# Shaping a Nanobody Against a RelE/StbE Toxin

A valine in the middle of a helix marked the centre of the site, with a proline, an alanine, a methionine and an isoleucine forming a hydrophobic patch around it and a beta strand running alongside. This surface belonged to the target, a type II toxin-antitoxin mRNA interferase toxin of the RelE/StbE family from Candidatus Beckwithbacteria. The binder was a nanobody of 116 residues. Every structure and outcome here reflects a computer model's view of the interface, not a laboratory measurement.

Target sequence: MTGKTVKIEFSSAFSRHLKKLNPQIRKKLPALMVIFSGDPFHRRLKTHKLTGKLKDKYTFSLAPNLRIVFTFIDNNQTALFIDIGAHNQVYR

Starting nanobody: QLQLVESGGGLVQAGGSLRLSCTASGSVAAMGWFRQGPGKEREFVAVISRSGSSIYYVDSVKGRFTISRDNAKNTLYLQMNSLKSEDTAVYYCAAAQKLGVWYSYWGKGTRVTVSS

Computed backbone of the complex, before any changes:
């Protein structure tokens, strides 16, 4: 798989929330992108599927009490990061 | 197009050691290792950020494997000690970089065989 590109896209809402994060938390993102690109459901990410009105979406952990909401598009070739925030705020 | 080239795989007896290397053709925000054993799904092994401030390992390799990088050479290392037969796999270098959006890149892999 030499030189393959795997796509992760950000919504405008995700980008706005990311810019507001503590820089030390934001620095965790590159390493998590490596893990996510190889296995979005890796145990380290604590990924799980949402229910209710968010039933087609997932979250994974960026930091304690901070989660990223995402969905798969393009036949699961692209992950669209939709939102980020505290655990109880992401579910509302 | 960023390229990743792994080296250092081989045949080793259980309890032995190997050091894997991966050279990137340019700077990347984070680099890591995945592996795929015979008949198994690919699994995460270890990752390190450019600064070294974020390092993660899968639990099964903690205390035995050490990830490191040399940013001047764009090179990632994996020191594998106390190897077990369950470590037998093709080891893949992976990297992530933001170029507008985030991209991930993968090497072709290097084979590690641990005999008992």
């Amino acid at each position: 798989m030499t030189g393959k590109t795997v796509k992760i896209e950000f919504s405008s809402a995700f980008s706005r929330h990311l810019k507001k994060l503590n820089p030390q938390i934001r620095k965790k993102l590159p390493a998590l992108m490596v893990i996510f690109s190889g296995d979005p459901f890796h145990r380290r990410l604590k990924t799980h599927k949402l229910t209710g009105k968010l039933k087609d979406k997932y979250t994974f952990s960026l930091a304690p009490n901070l989660r990223i909401v995402f969905t798969f598009i393009d036949n699961n070739q692209t992950a669209l990061f939709i939102d980020i925030g505290a655990h109880n705020q992401v579910y509302r | 197009q960023l390229q990743l080239v792994e080296s250092g795989g081989g045949l080793v007896q259980a309890g032995g050691s190997l050091r894997l290397s991966c050279t990137a053709s340019g700077s990347v925000a984070a680099m890591g290792w995945f592996r795929q054993g015979p008949g198994k799904e690919r699994e995460f092994v270890a990752v390190i950020s450019r600064s070294g401030s974020s390092i993660y390992y899968v639990d099964s390799v903690k205390g035995r494997f050490t990830i490191s990088r040399d940013n001047a050479k764009n090179t990632l290392y994996l020191q594998m000690n106390s190897l077990k037969s369950e470590d037998t796999a093709v080891y893949y270098c992976a990297a992530a970089q933001k170029l507008g959006v985030w991209y991930s890149y993968w090497g072709k892999g290097t084979r590690v065989t641990v005999s008992s």

Numbering runs sequentially along each chain and follows no antibody scheme. At the start, the binder's Phe34 and Val47 covered that central valine, target Val34, while its Phe44 and Tyr56 met target Ile35. Binder Trp102 reached between the helix and the strand. Each mutant was compared with the parent sequence, meaning the best design at that point.

## The helix face and surrounding loops

The first mutant changed binder glycine 32 to tyrosine, which appeared to compromise predicted binding severely. Gly32, in the framework strand after the first binding loop, had only grazed target Val34. With tyrosine there, the complex could not be placed with confidence, probably because the ring had no room against the helix.

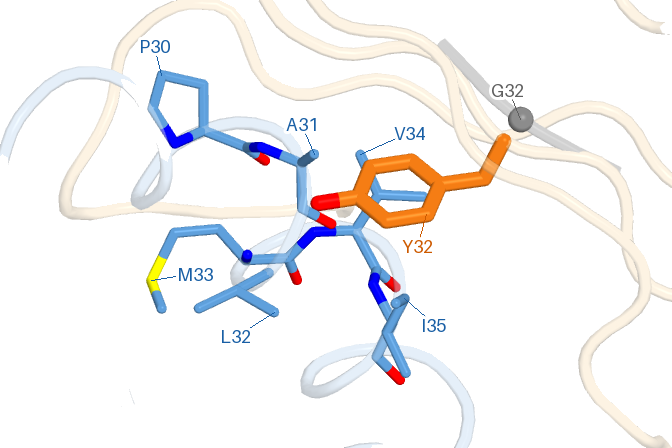
Glycine 32 to tyrosine is overlaid on the parent's pose, with the old residue gray, the new one orange and target Pro30 through Ile35 blue. Each close-up shows one of several predicted models, with close polar atoms joined by dashes; the description keeps to bonds found in a majority of the models.

According to the prediction, the valine 101 to isoleucine mutant bound about as well as the parent sequence, which was retained. In the binder's third loop, Val101 had brushed target Ile8, whereas isoleucine found no lasting partner. The backbone hydrogen bond from binder Trp102 to target Ile8 also disappeared, at no evident cost.

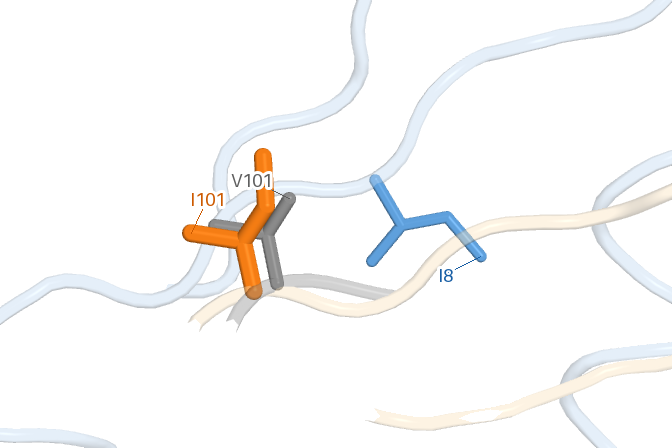
Valine 101 to isoleucine is shown beside target Ile8.

Serine 51 to aspartate, in the second loop, was an upgrade to predicted binding and entered the parent sequence. Serine had made no steady contact, while aspartate lightly touched target Lys27, suggesting a favorable pairing of charges. So slight a contact may not explain the gain. Binder Ala30 also gained contact with target Ala31 and binder Arg42 bonded to the backbone of target Lys4, while binder Ala96 loosened from the helix and Trp102 lost its backbone bond.

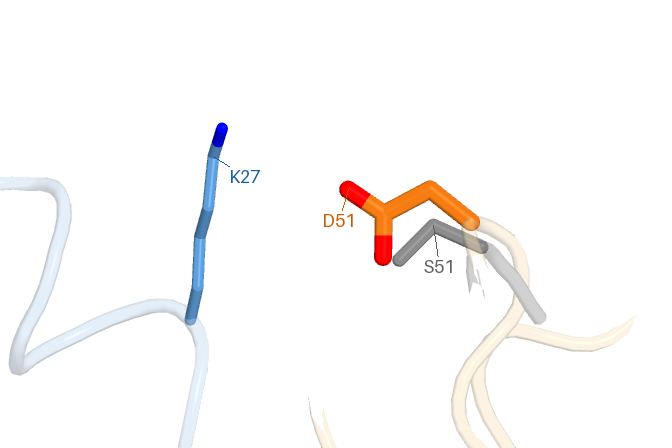
Serine 51 to aspartate is shown with target Lys27.

Alanine 29 to leucine appeared neutral for modelled binding and was not kept. Both residues rested on target Pro30 from the first loop, so the extra hydrocarbon reached no new partner. Elsewhere, binder Lys62 came close to the similarly charged target Arg44.

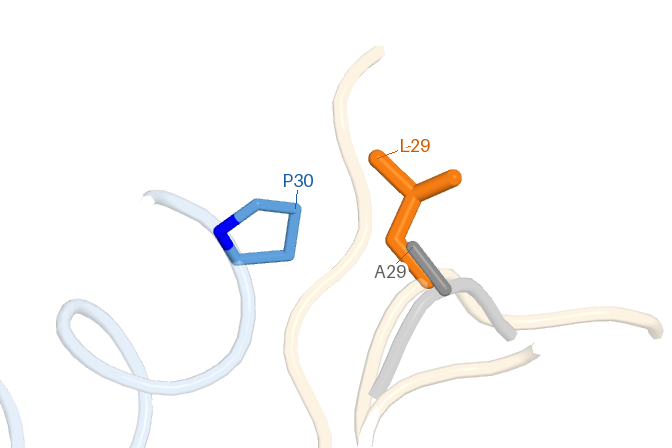
Alanine 29 to leucine is shown with target Pro30.

The alanine 96 to leucine mutant was predicted to bind better than the parent sequence and replaced it. From the base of the third loop, alanine had scarcely reached target Pro30, Met33 and Val34. Leucine packed against all of them, plausibly filling a hydrophobic gap. Binder Trp102 regained its backbone bond and packing with target Ile8, and binder Val101 met target Glu9, although binder Ala29, Ala30 and Phe34 gave up some helix contact.

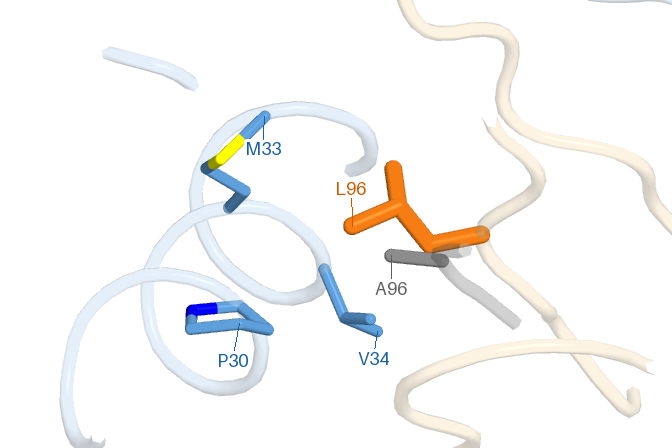
Alanine 96 to leucine is shown with target Pro30, Met33 and Val34.

Glycine 32 to tyrosine, tried on this new parent sequence, was a large downgrade to predicted binding. Glycine's faint contact with target Val34 again gave way to a complex with no reliable arrangement. The swaps at binder positions 51 and 96 had apparently made no room for the ring.

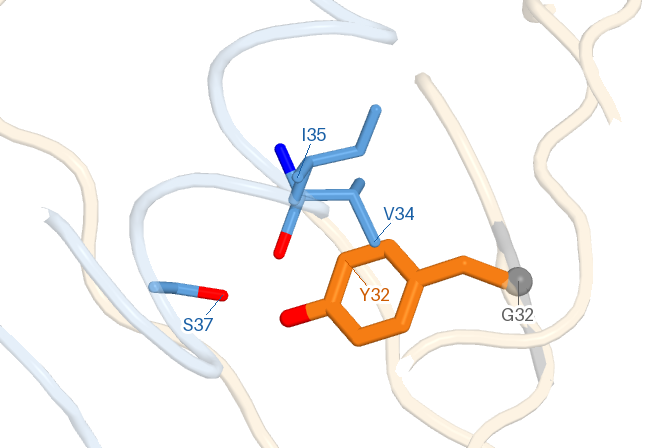
Glycine 32 to tyrosine is overlaid on the parent's pose near target Val34, Ile35 and Ser37.

## The hydrophobic centre and its rim

Leucine 99 to alanine appeared to leave computed binding unchanged, and leucine stayed. Neither side chain held a contact with the target, so shortening this third-loop residue removed little from the interface.

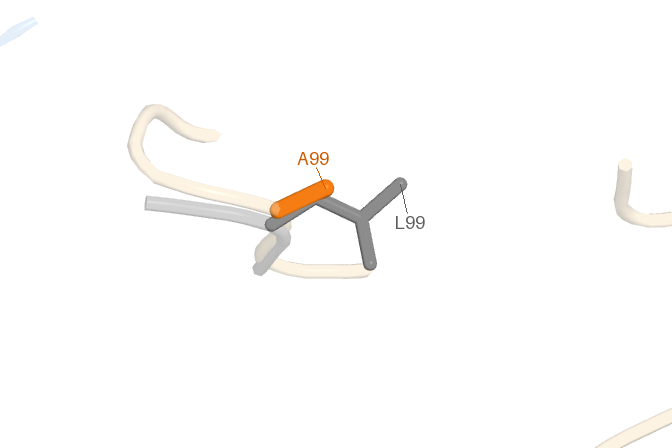
Leucine 99 to alanine is shown with no target residue close enough to draw.

A mutant combining leucine 96 to arginine with valine 101 to aspartate bound far worse than the parent sequence in the prediction. Arg96 still lay against target Met33 and Val34 but left Pro30. Val101 had contacted target Lys7 and Glu9, whereas Asp101 merely skimmed Ile8. The binder shifted, and its Trp102 lost its packing with target Ile8, Phe10 and Met33. A charge on the hydrophobic patch was a likely burden, but the effects of the two swaps could not be separated.

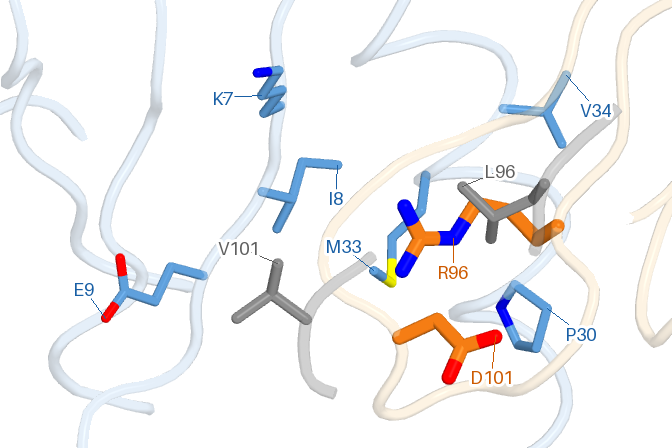
Leucine 96 to arginine and valine 101 to aspartate are shown with target Lys7, Ile8, Glu9, Pro30, Met33 and Val34.

Glycine 32 to lysine amounted to a severe downgrade in expected binding. Where glycine had just touched target Val34, lysine left the model without a trustworthy pose. A flexible, charged chain had now fared like a rigid ring, which pointed to lack of space as the shared problem.

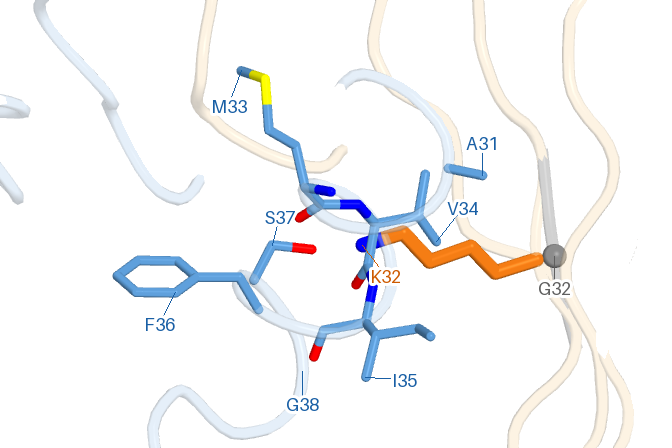
Glycine 32 to lysine is overlaid on the parent's pose near target Ala31 and Met33 through Gly38.

Serine 104 to isoleucine seemed neutral for predicted binding and was set aside. In the third loop, Ser104 had hydrogen-bonded to the backbone of target Val6 through both its own backbone and its hydroxyl. Isoleucine lost those bonds but leaned on target Val34 and Ser37, so new packing may have offset the loss.

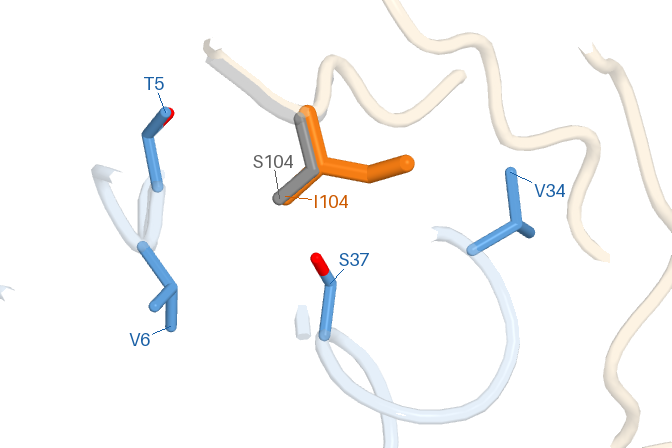
Serine 104 to isoleucine is shown with target Thr5, Val6, Val34 and Ser37.

By the prediction, the serine 54 to asparagine mutant bound much like the parent sequence, which stood. The second-loop serine had lightly touched target Lys27, Lys28 and Ala31. Asparagine settled more firmly on Lys28, but this contact at the rim brought no clear benefit.

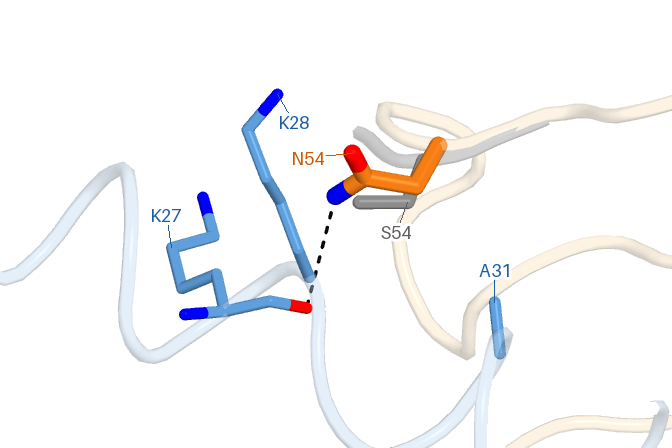
Serine 54 to asparagine is shown with target Lys27, Lys28 and Ala31.

Leucine 96 to aspartate was a downgrade to modelled binding. Aspartate kept contact with target Pro30 and Val34 but lost Met33, and the binder moved, breaking Trp102's backbone bond and packing with target Ile8. The two side chains branch similarly, so the likely cost was stripping water from a carboxylate on a surface with no positive partner for it.

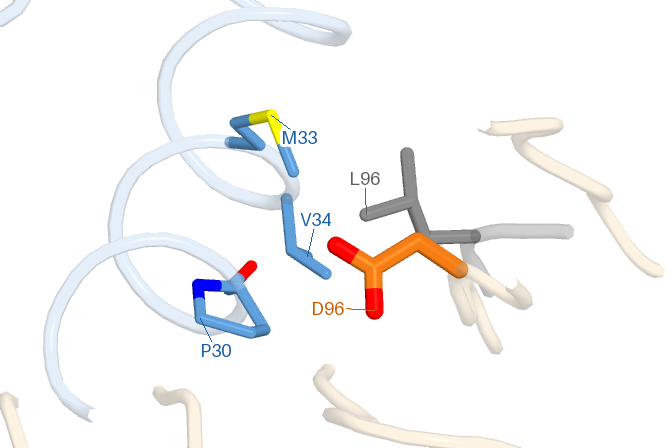
Leucine 96 to aspartate is shown with target Pro30, Met33 and Val34.

## The strand edge

Together, tryptophan 102 to tyrosine and serine 104 to glutamate appeared to weaken predicted binding. Tyr102 preserved the backbone bond to target Ile8 and the packing against Ile8, Phe10 and Met33. Glu104 exchanged serine's bonds to target Val6 for contact with Val34 and Ser37 and a bond to the backbone of Gly38. The smaller ring, the added charge or the lost strand pairing could each have contributed.

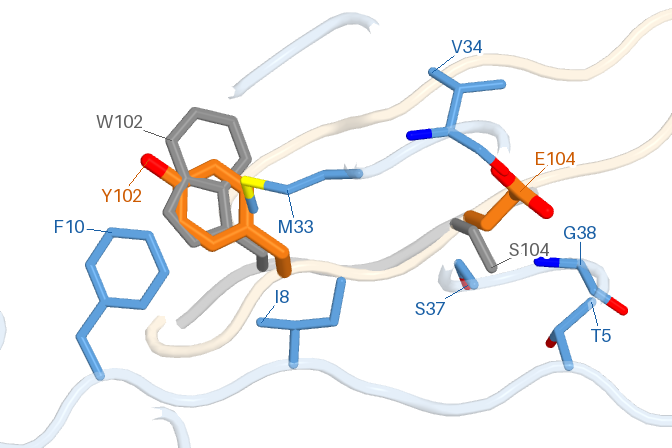
Tryptophan 102 to tyrosine and serine 104 to glutamate are shown with target Ile8, Phe10, Met33, Val34, Ser37 and Gly38.

The mutant carrying isoleucine 55 to threonine and tryptophan 102 to phenylalanine was predicted to bind worse than the parent sequence. Binder position 55 made no steady contact in either form. Phe102 kept the backbone bond to target Ile8 and still met Phe10 and Met33, but no longer packed against Ile8. Binder Ser104 also lost its backbone pairing with target Val6. The smaller ring was the more obvious suspect, although an indirect effect of Thr55 remained possible.

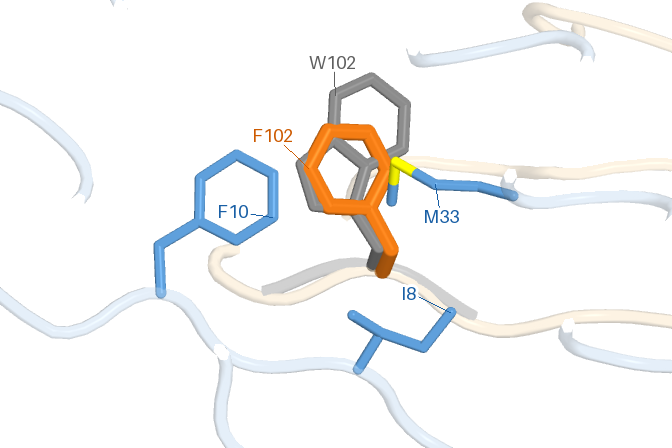
Tryptophan 102 to phenylalanine is shown with target Ile8, Phe10 and Met33.

Serine 104 to tryptophan was a major downgrade to computed binding. The indole lay against target Met33, Val34 and Ser37, but the bonds to Val6 vanished and the binder changed position. Its Trp102 came away from target Ile8, and a new salt bridge between binder Glu41 and target Lys4 did not compensate. The bulky ring probably pried the loop away from the strand.

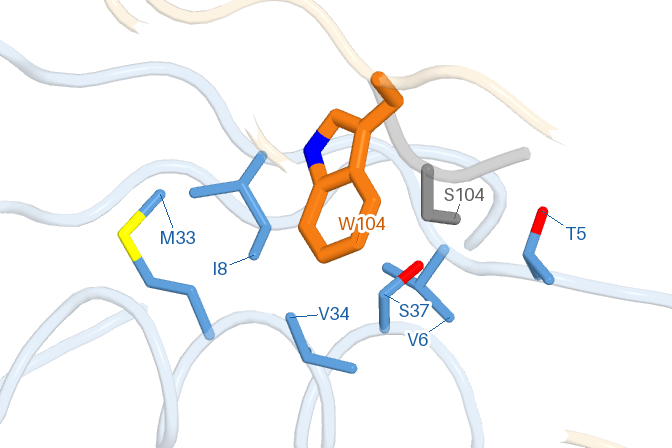
Serine 104 to tryptophan is shown with target Val6, Ile8, Met33, Val34 and Ser37.

Pairing aspartate 51 to tyrosine with tyrosine 105 to aspartate appeared to impair predicted binding. The first swap removed the light touch on target Lys27, and the second removed packing against target Thr5. Nearby, binder Tyr103 left target Lys7, and binder Ser104 bonded to target Ser37 in place of Val6. Either a loosened strand edge or the loss of the helpful Asp51 could account for the decline.

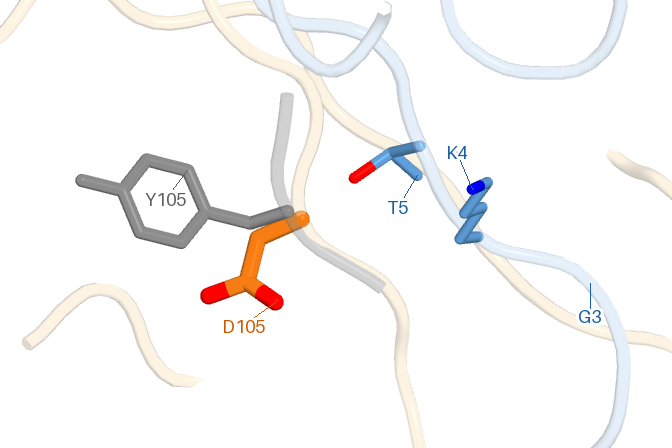
Tyrosine 105 to aspartate is shown with target Gly3, Lys4 and Thr5.

According to the prediction, the mutant with alanine 29 to aspartate and serine 104 to valine bound better than the parent sequence, and both swaps were carried forward. Asp29 rested on target Pro30, which alanine had ceased to hold. Val104 gave up the hydroxyl bond but kept the backbone pairing with target Val6 and added packing against Ser37, while binder Trp106 reached target Gly3. Valine favors strand conformations and may have been small enough to preserve a pairing that isoleucine, glutamate and tryptophan had lost. Neither swap was tested alone, however.

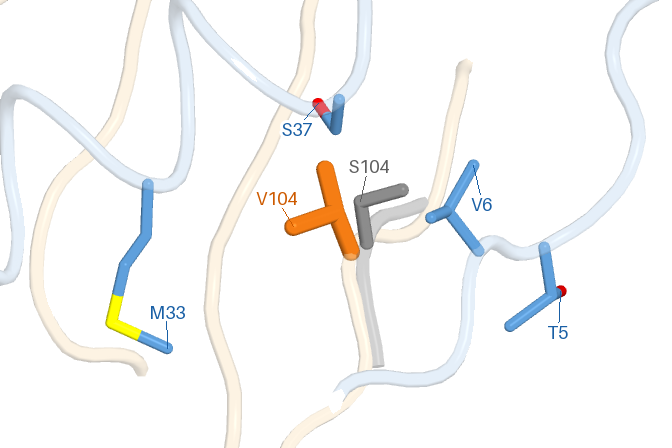
Serine 104 to valine is shown with target Thr5, Val6, Met33 and Ser37.

## The amino-terminal part of the helix

Aspartate 29 to serine was a neutral swap for predicted binding, so aspartate remained. Serine only grazed target Pro30, where aspartate had sat closely. The charge therefore seemed dispensable, which hinted, without proving it, that binder Val104 had supplied more of the preceding gain.

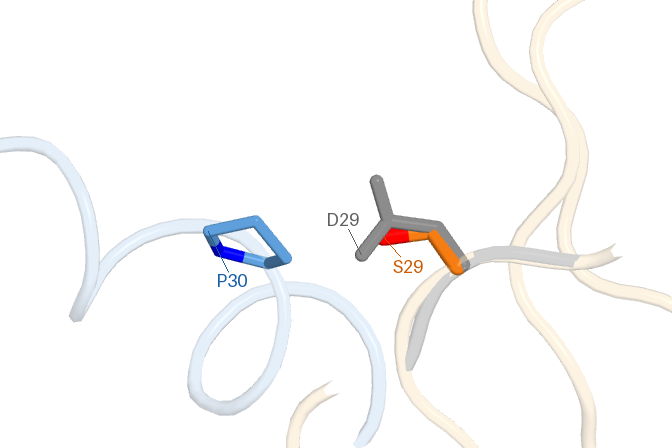
Aspartate 29 to serine is shown with target Pro30.

Tyrosine 56 to tryptophan appeared to make little difference to modelled binding and was not adopted. Just beyond the second loop, tyrosine had covered target Ala31, Leu32, Ile35 and Arg44. Tryptophan traded Ile35 for Lys28 and kept the rest, suggesting that either ring suited this surface.

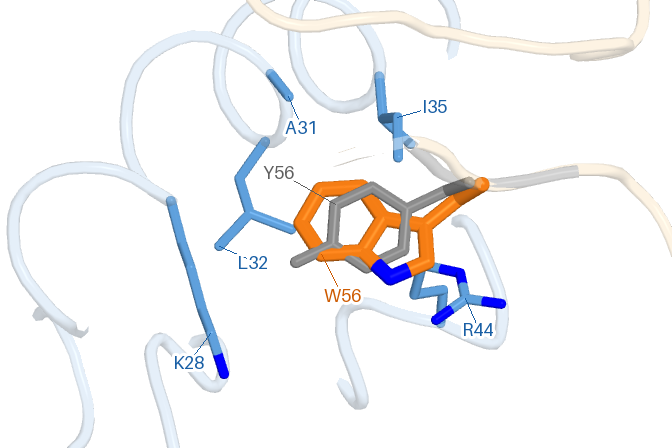
Tyrosine 56 to tryptophan is shown with target Lys28, Ala31, Leu32, Ile35 and Arg44.

## The whole interface

The best design carried alanine 29 to aspartate, serine 51 to aspartate, alanine 96 to leucine and serine 104 to valine. It was predicted to bind far better than the starting nanobody, with a confidently modelled interface.

Final nanobody: QLQLVESGGGLVQAGGSLRLSCTASGSVDAMGWFRQGPGKEREFVAVISRDGSSIYYVDSVKGRFTISRDNAKNTLYLQMNSLKSEDTAVYYCAALQKLGVWYVYWGKGTRVTVSS

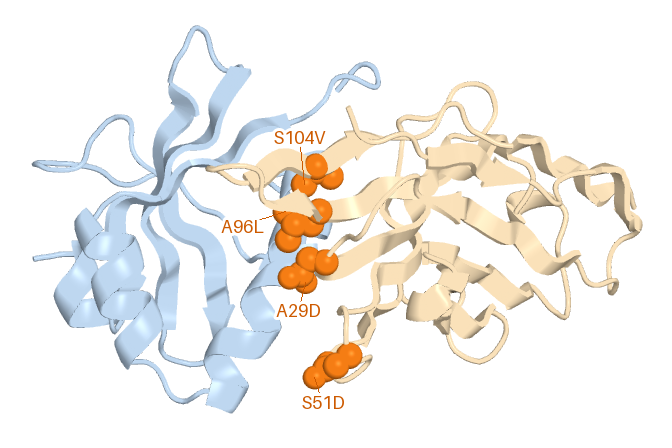
The final complex is shown with the target pale blue, the binder pale orange and the side chains that differ from the start as orange spheres.

The predictions favored a binder that covered the target's hydrophobic helix face while pairing with its neighboring strand. On the helix, that meant a nonpolar leucine at binder position 96, glycine at 32 and an aromatic ring at 56, supported by Phe34, Phe44 and Val47, which were never varied. Along the strand, the favored arrangement had binder Trp102 against target Ile8, Phe10 and Met33, a compact binder Val104 paired with target Val6, and binder Tyr105 over target Thr5. Aspartate was preferred at binder position 51, near target Lys27, while positions 29, 54 and 99 tolerated the single swaps tried.

The predictions argued against large side chains at binder position 32, charge at 96 and a bulky ring at 104. Smaller rings at 102, and acidic residues at 101, 104 or 105, also accompanied weaker predicted binding, although that evidence came only from paired swaps.